# Shaping a minibinder against Acinetobacter HigB

A threonine sits among leucines, a methionine and a valine on a helix of the target, a HigB family toxin from an Acinetobacter type II toxin-antitoxin system. This helix, with neighboring strands and loops, forms the site for an 89-residue minibinder. All structures and binding outcomes here are computed, and none is measured.

Target sequence: MRLIGQGKLLTLKMVNSEIQSWLCSWVAEVKHAKWKSAEQVLEQYPLSAKEVSKGVFEFHIRDHTFSILLNINFTQSIAIIAEIKVRDHD

Starting binder: SERKIRISLRELRRLVEKTKRKGDKELAAIGSRILSLLEMMASSGEYSPEEVLEILSTGFAILAHFARKRGDYELAREFRRGKRYVENN

Predicted complex (target, then binder):
């Protein structure tokens, strides 16, 4: 898919090498993905992704402290990073 | 916008220096990397003010989280205040 909004990931890449490695892999996977439906997204990420509204997916990074909101247009094969969420409390 | 960015960066720098003075090396390292990134973004001309403010907000939120996780609730509150400033008009 064409991935838009990667600049939003820059601060997370500064946290530690484990998060940076996960993000680099995730970006590559999204760019190479040919998802045609929400089911295909969730099959690829059964433990870390959920659909929070139609076409909007939340991806939890490692320990669920951080998450990425990804808007997917399946018809145009475009994925837009909408938001980075940070959990405020344990 | 540009003024808001300058004020926010000054506050972020002050708080990162505070982490160093408190001896929290891990938090100071994370904070220093985020600060350097944002200073580069603000000076490069490649990012809109809105993009820089959004990344600033995320940076404050990340540092607030780690400050709280490490038990420094005063510092966590200061980072959260910085986030609110960035997000307010």
């Amino acid at each position: 898919m064409r991935l838009i909004g990667q600049g939003k990931l820059l601060t997370l890449k500064m946290v530690n090498s484990e998060i940076q490695s996960w993000l680099c892999s995730w970006v590559a996977e999204v760019k190479h993905a040919k998802w045609k439906s929400a089911e295909q997204v969730l099959e690829q990420y059964p433990l870390s992704a959920k659909e929070v509204s139609k076409g909007v997916f939340e991806f939890h990074i490692r320990d669920h402290t951080f998450s990425i909101l990804l808007n997917i247009n399946f018809t145009q094969s475009i994925a837009i990073i909408a938001e980075i969420k940070v959990r405020d409390h344990d | 916008s540009e003024r808001k960015i300058r004020i926010s960066l000054r506050e972020l720098r002050r708080l990162v220096e505070k982490t160093k003075r408190k001896g929290d090396k891990e938090l100071a390292a994370i904070g220093s990397r985020i600060l350097s990134l944002l200073e580069m973004m603000a000076s490069s001309g490649e990012y809109s003010p809105e993009e820089v403010l959004e990344i600033l907000s995320t940076g404050f939120a990340i540092l607030a989280h780690f400050a709280r996780k490490r038990g420094d609730y005063e510092l966590a509150r200061e980072f959260r205040r910085g986030k609110r400033y960035v997000e307010n008009n």

Initially, the binder's helix 2 lies against target Leu10, Thr11, Met14 and Val15. Helix 3 runs from target Lys8 across Ile84 and Val86 to the loop at Arg87. Each variant modifies the running best, at first the starting design, and is compared with it.

## Along helix 3

What does His65→Tyr do in binder helix 3? The modelled interface is about as good as before, so His65 stays. Both rings pack against target Thr65 and Val86. Tyrosine trades a hydrogen bond to the target's Arg87 backbone for one to Thr65, apparently an even exchange.

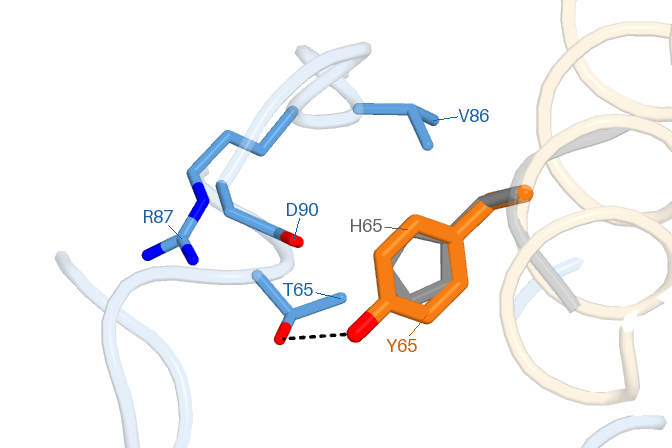
His65→Tyr near target Thr65, Val86, Arg87 and Asp90, with the old side chain gray, the new one orange and target residues blue. Here and below, any dashes link polar atoms that lie close in one sampled model; only those that persist from model to model count as bonds in the text.

How does Ile55→Asn, earlier in that helix, fare? It is predicted to bind much more tightly and becomes the running best. Isoleucine rested on target Lys8, whereas asparagine hydrogen-bonds to the Gly7 backbone and to both backbone and side chain of Thr11. Binder Ile34, Leu37 and Tyr47 gain packing on target Thr11, Met14 and Leu10, respectively. Replacing a branched hydrophobic group with a compact amide may let the whole binder settle better.

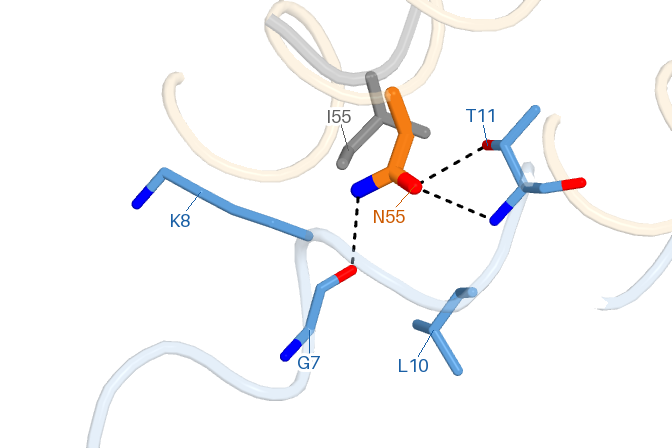
Ile55→Asn beside target Gly7, Lys8, Leu10 and Thr11.

What about Leu38→Asn in helix 2 with Arg68→Phe in helix 3? The calculation sees little difference, and neither is kept. Both original residues only grazed the target. Asn38 now hydrogen-bonds to target Thr11 and Phe68 packs on His89, but binder Glu54 loses its salt bridge to Lys8 and His65 switches hydrogen-bond partners. Gains and losses may cancel.

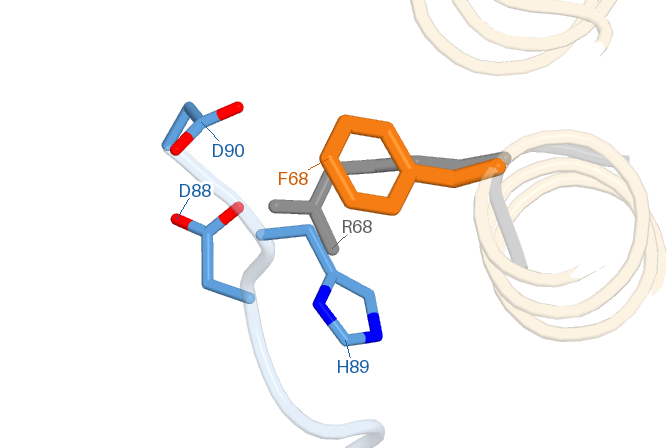
Arg68→Phe near target Asp88, His89 and Asp90.

## Facing the target helix

What follows from Asn55→Thr? The variant is inferior by the score and is dropped. Threonine scarcely reaches target Thr11 and makes none of the amide's hydrogen bonds. Binder Ile34 and Thr58 also lose their packing on Thr11, and Tyr47 leaves Leu10. Like isoleucine, threonine branches close to the backbone, which may fit poorly here.

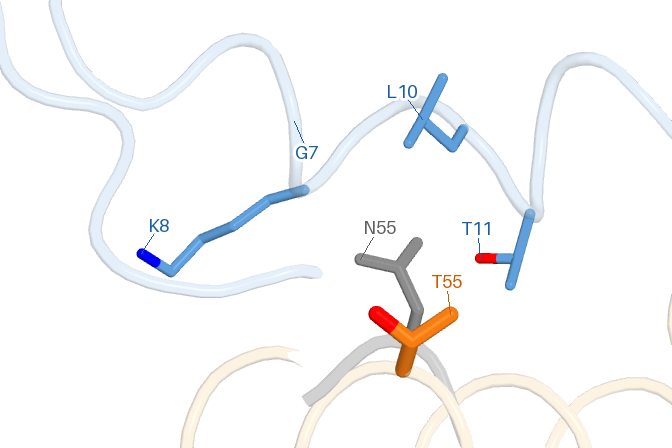
Asn55→Thr beside target Gly7, Lys8, Leu10 and Thr11.

How do Arg33→Tyr in helix 2 and Ala61→Val in helix 3 work together? The modelled interface deteriorates sharply, and both are discarded. Tyrosine still packs on target Met14 but lacks arginine's hydrogen bonds to the Met14 and Val15 backbone. Valine, like alanine, touches target Val86. The missing bonds or the added bulk could be responsible; this pair cannot tell them apart.

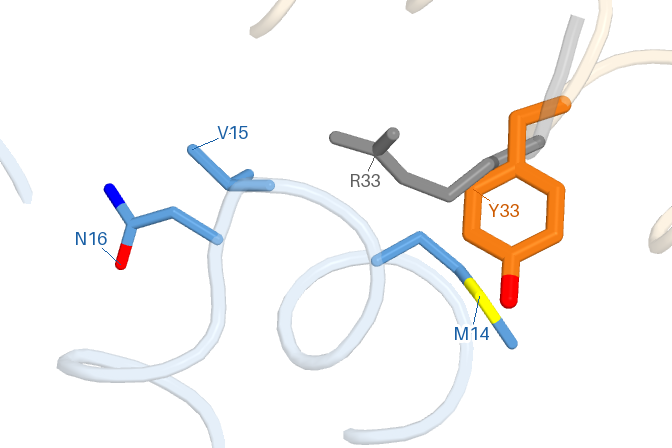
Arg33→Tyr beside target Met14, Val15 and Asn16.

Where does Asn55→Ala leave the design? It is about level by the score, and asparagine remains. Alanine makes only glancing contact with target Thr11 and gives up the hydrogen bonds, yet the surrounding packing survives. This suggests that asparagine's advantage over isoleucine owes much to fit, and that its hydrogen bonds are dispensable.

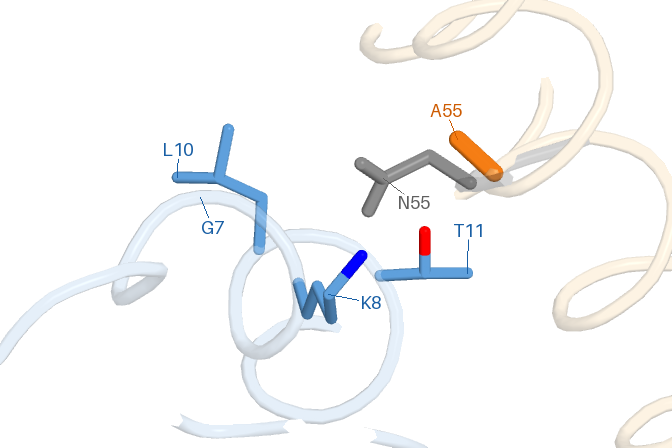
Asn55→Ala beside target Gly7, Lys8, Leu10 and Thr11.

What happens with Ile34→Leu in helix 2 plus Asn55→His? The pair is disfavored by the calculation and set aside. Leucine keeps isoleucine's contact with target Thr11 and adds Met14. Histidine retains the bond to the target's Gly7 backbone but none to Thr11, while binder Thr58 and Ile62 lose their packing on Thr11. The ring may displace helix 3, though neither substitution is tested alone.

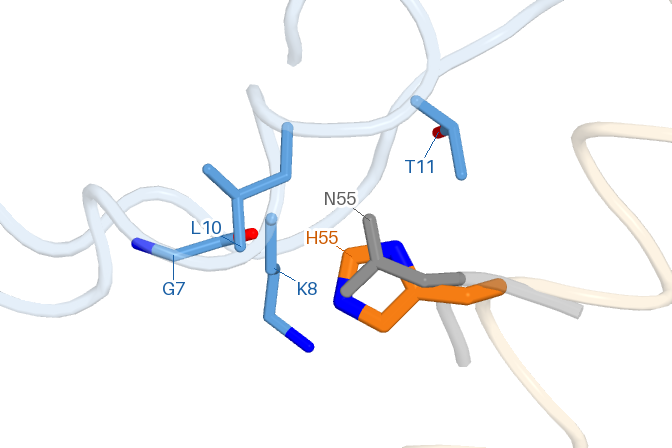
Asn55→His beside target Gly7, Lys8, Leu10 and Thr11.

And Asn55→Arg? It is predicted to bind far more weakly, so it goes no further. Arginine still bonds to the target's Gly7 backbone, but loses the bonds to Thr11 and brings a positive charge close to Lys8. Binder Met41 and Tyr47 come away from target Leu10. Both length and charge repulsion probably count against it.

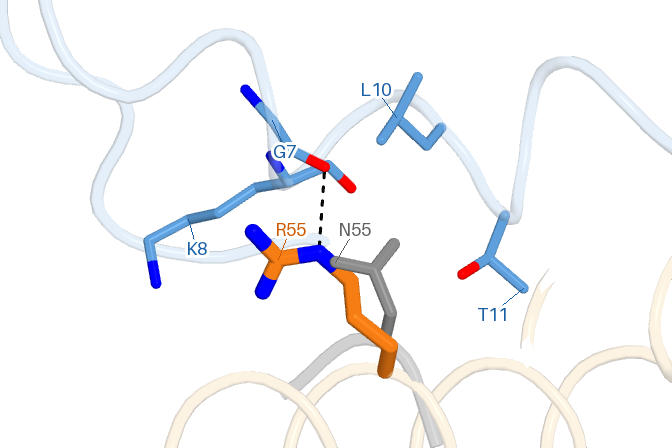
Asn55→Arg beside target Gly7, Lys8, Leu10 and Thr11.

How does Ile34→Gln turn out? It is computed to be strongly unfavorable, and Ile34 stays. Glutamine packs on target Thr11, as isoleucine did, and adds a hydrogen bond to its backbone. However, binder Arg33 loses packing on Met14, and Thr58 on Thr11. A polar amide seems a poor replacement in this largely hydrophobic patch, even when it finds a partner.

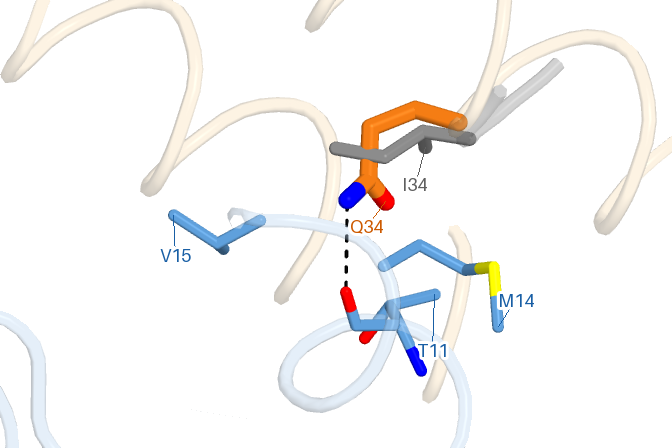
Ile34→Gln beside target Thr11, Met14 and Val15.

## Helix 3 and the loop before it

What comes of Val52→Ile with Glu54→Ala, both in helix 3? The modelled interface improves, and the pair joins Asn55 in the running best. Position 52 has no lasting target contact either way. Ala54 packs on target Lys8 in place of glutamate's salt bridge, while Asn55 adds packing on Lys8 and a bond to the Leu10 backbone. A closer fit may outweigh the lost charge pair, but neither substitution can be credited alone.

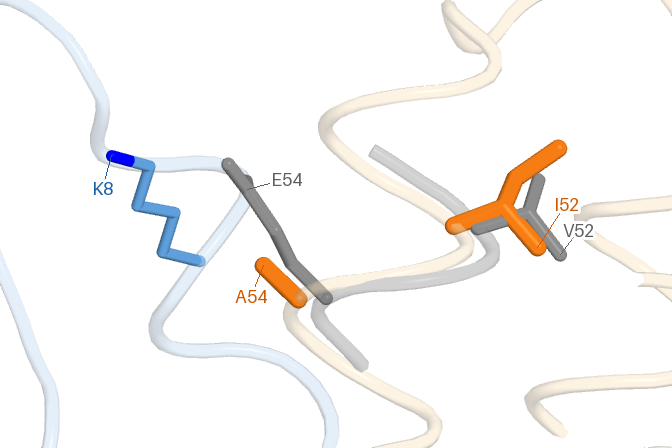
Glu54→Ala and Val52→Ile, with target Lys8.

What is the effect of Tyr47→Arg in the loop and Ile62→Met in helix 3? The variant is predicted to bind more weakly and is not retained. Tyrosine lay against target Leu10, which arginine only brushes. Methionine preserves isoleucine's contacts with target Thr11, Leu12 and Val15 and also reaches Phe66. Losing the aromatic cover on Leu10 is a plausible cause, although the methionine may contribute.

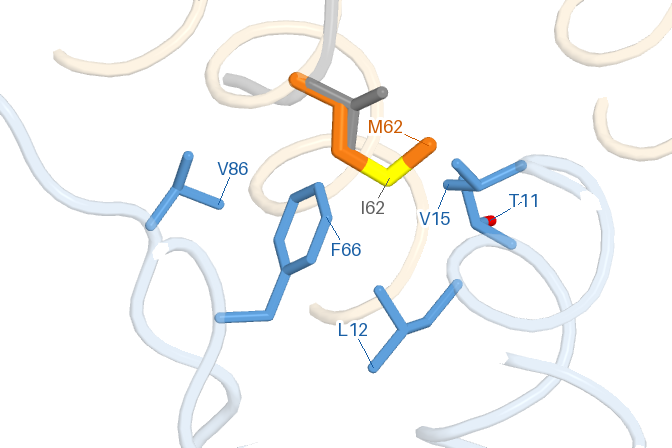
Ile62→Met among target Thr11, Leu12, Val15, Phe66 and Val86.

What does Asn55→Gln do? It is computed to be unfavorable, leaving Asn55 in place. The longer amide still hydrogen-bonds to target Thr11, but exchanges the Gly7 and Leu10 backbone bonds for one to Lys8. Binder Ala54 loses its packing on Lys8. The extra carbon seems to spoil the fit despite the similar chemistry.

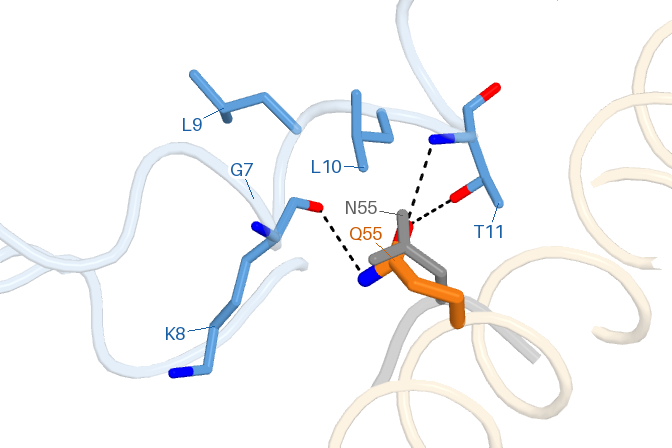
Asn55→Gln beside target Gly7, Lys8, Leu9, Leu10 and Thr11.

How does Asn55→Arg fare alongside Lys69→Met, farther along helix 3? The pair is far inferior by the score and is abandoned. Arginine only packs on target Lys8, with asparagine's hydrogen bonds gone, and binder Met41 and Tyr47 again leave Leu10. Met69 just skims target Asp88, where lysine had no stable contact. Arginine's earlier result makes it the likelier cause.

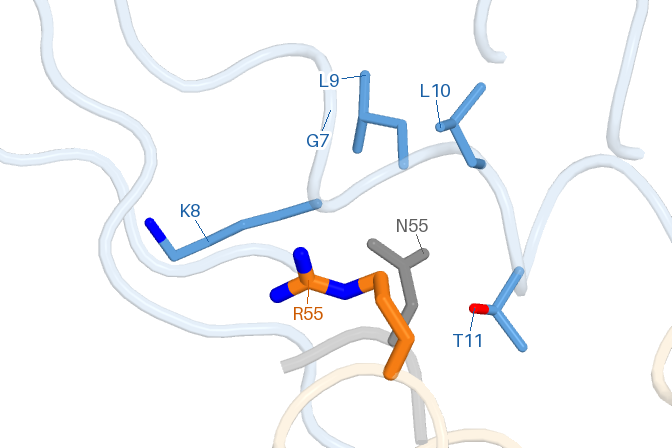
Asn55→Arg beside target Gly7, Lys8, Leu9, Leu10 and Thr11.

## Helix 2 and position 55

What about Ser32→Thr in helix 2? Predicted binding is essentially unchanged, and Ser32 stays. Neither side chain makes a persistent target contact, so the added methyl group presumably has little to act on.

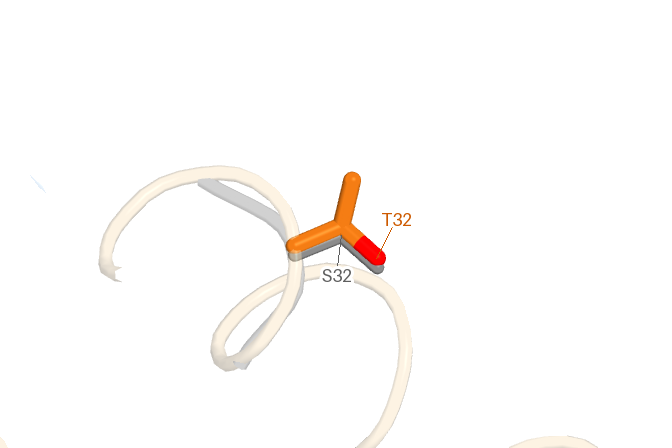
Ser32→Thr, with no target residue near enough to be drawn.

What does Ile30→Met do in the same helix? The calculation is indifferent, so the running best holds. Methionine packs on target Val15, which isoleucine only grazed, but this added contact brings no evident benefit.

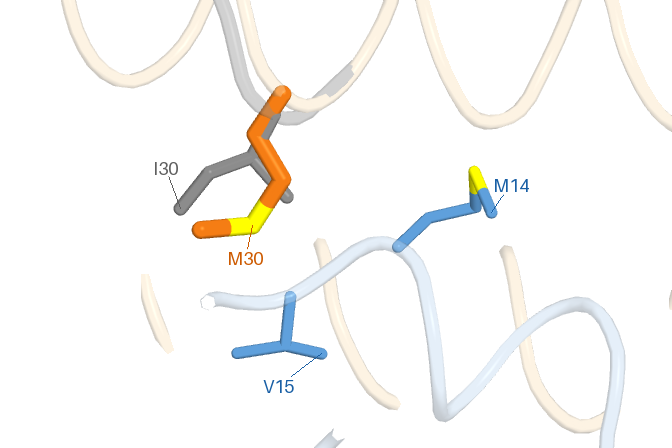
Ile30→Met beside target Met14 and Val15.

How does Asn55→Ser compare? It is disfavored by the calculation and left behind. Serine hardly meets target Gly7 and Thr11 and loses the amide's hydrogen bonds, while binder Ala54 slips off Lys8. Small size evidently is not sufficient. The contacts do not explain why alanine was tolerated, though that comparison used an earlier running best.

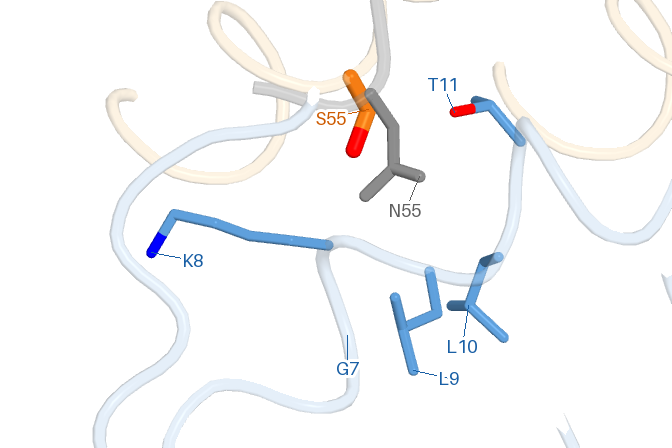
Asn55→Ser beside target Gly7, Lys8, Leu9, Leu10 and Thr11.

What results from Arg33→Lys with Asn55→Met? The modelled interface deteriorates greatly, and neither is adopted. Lysine keeps the positive charge and the packing on target Met14, but not arginine's backbone hydrogen bonds. Methionine contacts only target Lys8, and binder Ile34, Tyr47 and Ala54 lose packing. Either substitution, or both, could account for the decline.

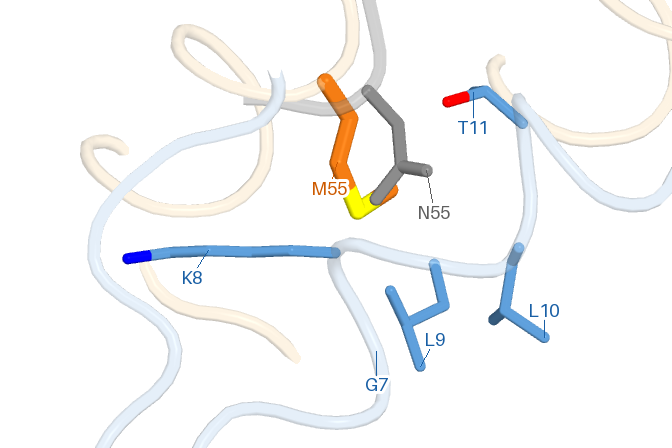
Asn55→Met beside target Gly7, Lys8, Leu9, Leu10 and Thr11.

## What the target wants

The best design overall carries Val52→Ile, Glu54→Ala and Ile55→Asn. It is predicted to bind much more tightly than the starting design, with a confidently modelled interface.

Final binder: SERKIRISLRELRRLVEKTKRKGDKELAAIGSRILSLLEMMASSGEYSPEEILANLSTGFAILAHFARKRGDYELAREFRRGKRYVENN

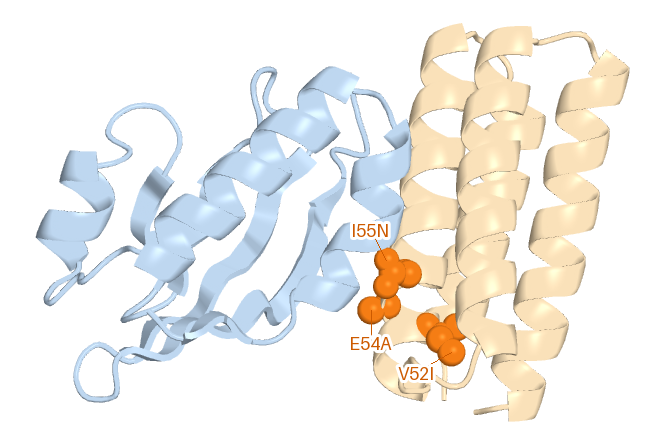
The final complex, with the target pale blue, the binder pale orange and side chains that differ from the start as orange spheres.

The predictions favor a compact residue at binder position 55, against the target's Gly7 to Thr11 stretch. Asparagine fits and hydrogen-bonds there, and alanine is tolerated. Isoleucine, threonine, serine, glutamine and especially arginine are best avoided. Next door, Ala54 paired with Ile52 is preferred to the original residues, despite giving up the salt bridge to target Lys8.

Nonpolar packing carries much of the remaining modelled interface. Binder Ile34, Leu37, Met41 and Tyr47 cover target Leu10, Thr11 and Met14, and glutamine at 34 is strongly disfavored. Binder Thr58, Ala61, Ile62 and Phe66 extend the packing across target Leu12, Val15, Phe66, Ile84 and Val86.

At the edges, binder Arg33 and His65 hydrogen-bond to the target backbone. Position 65 also accepts tyrosine. Arg33 and Tyr47 seem worth keeping, although each is replaced only alongside another substitution. Throughout, the predictions favor side chains that preserve their neighbors' packing, and an extra contact or hydrogen bond is no guarantee of a gain.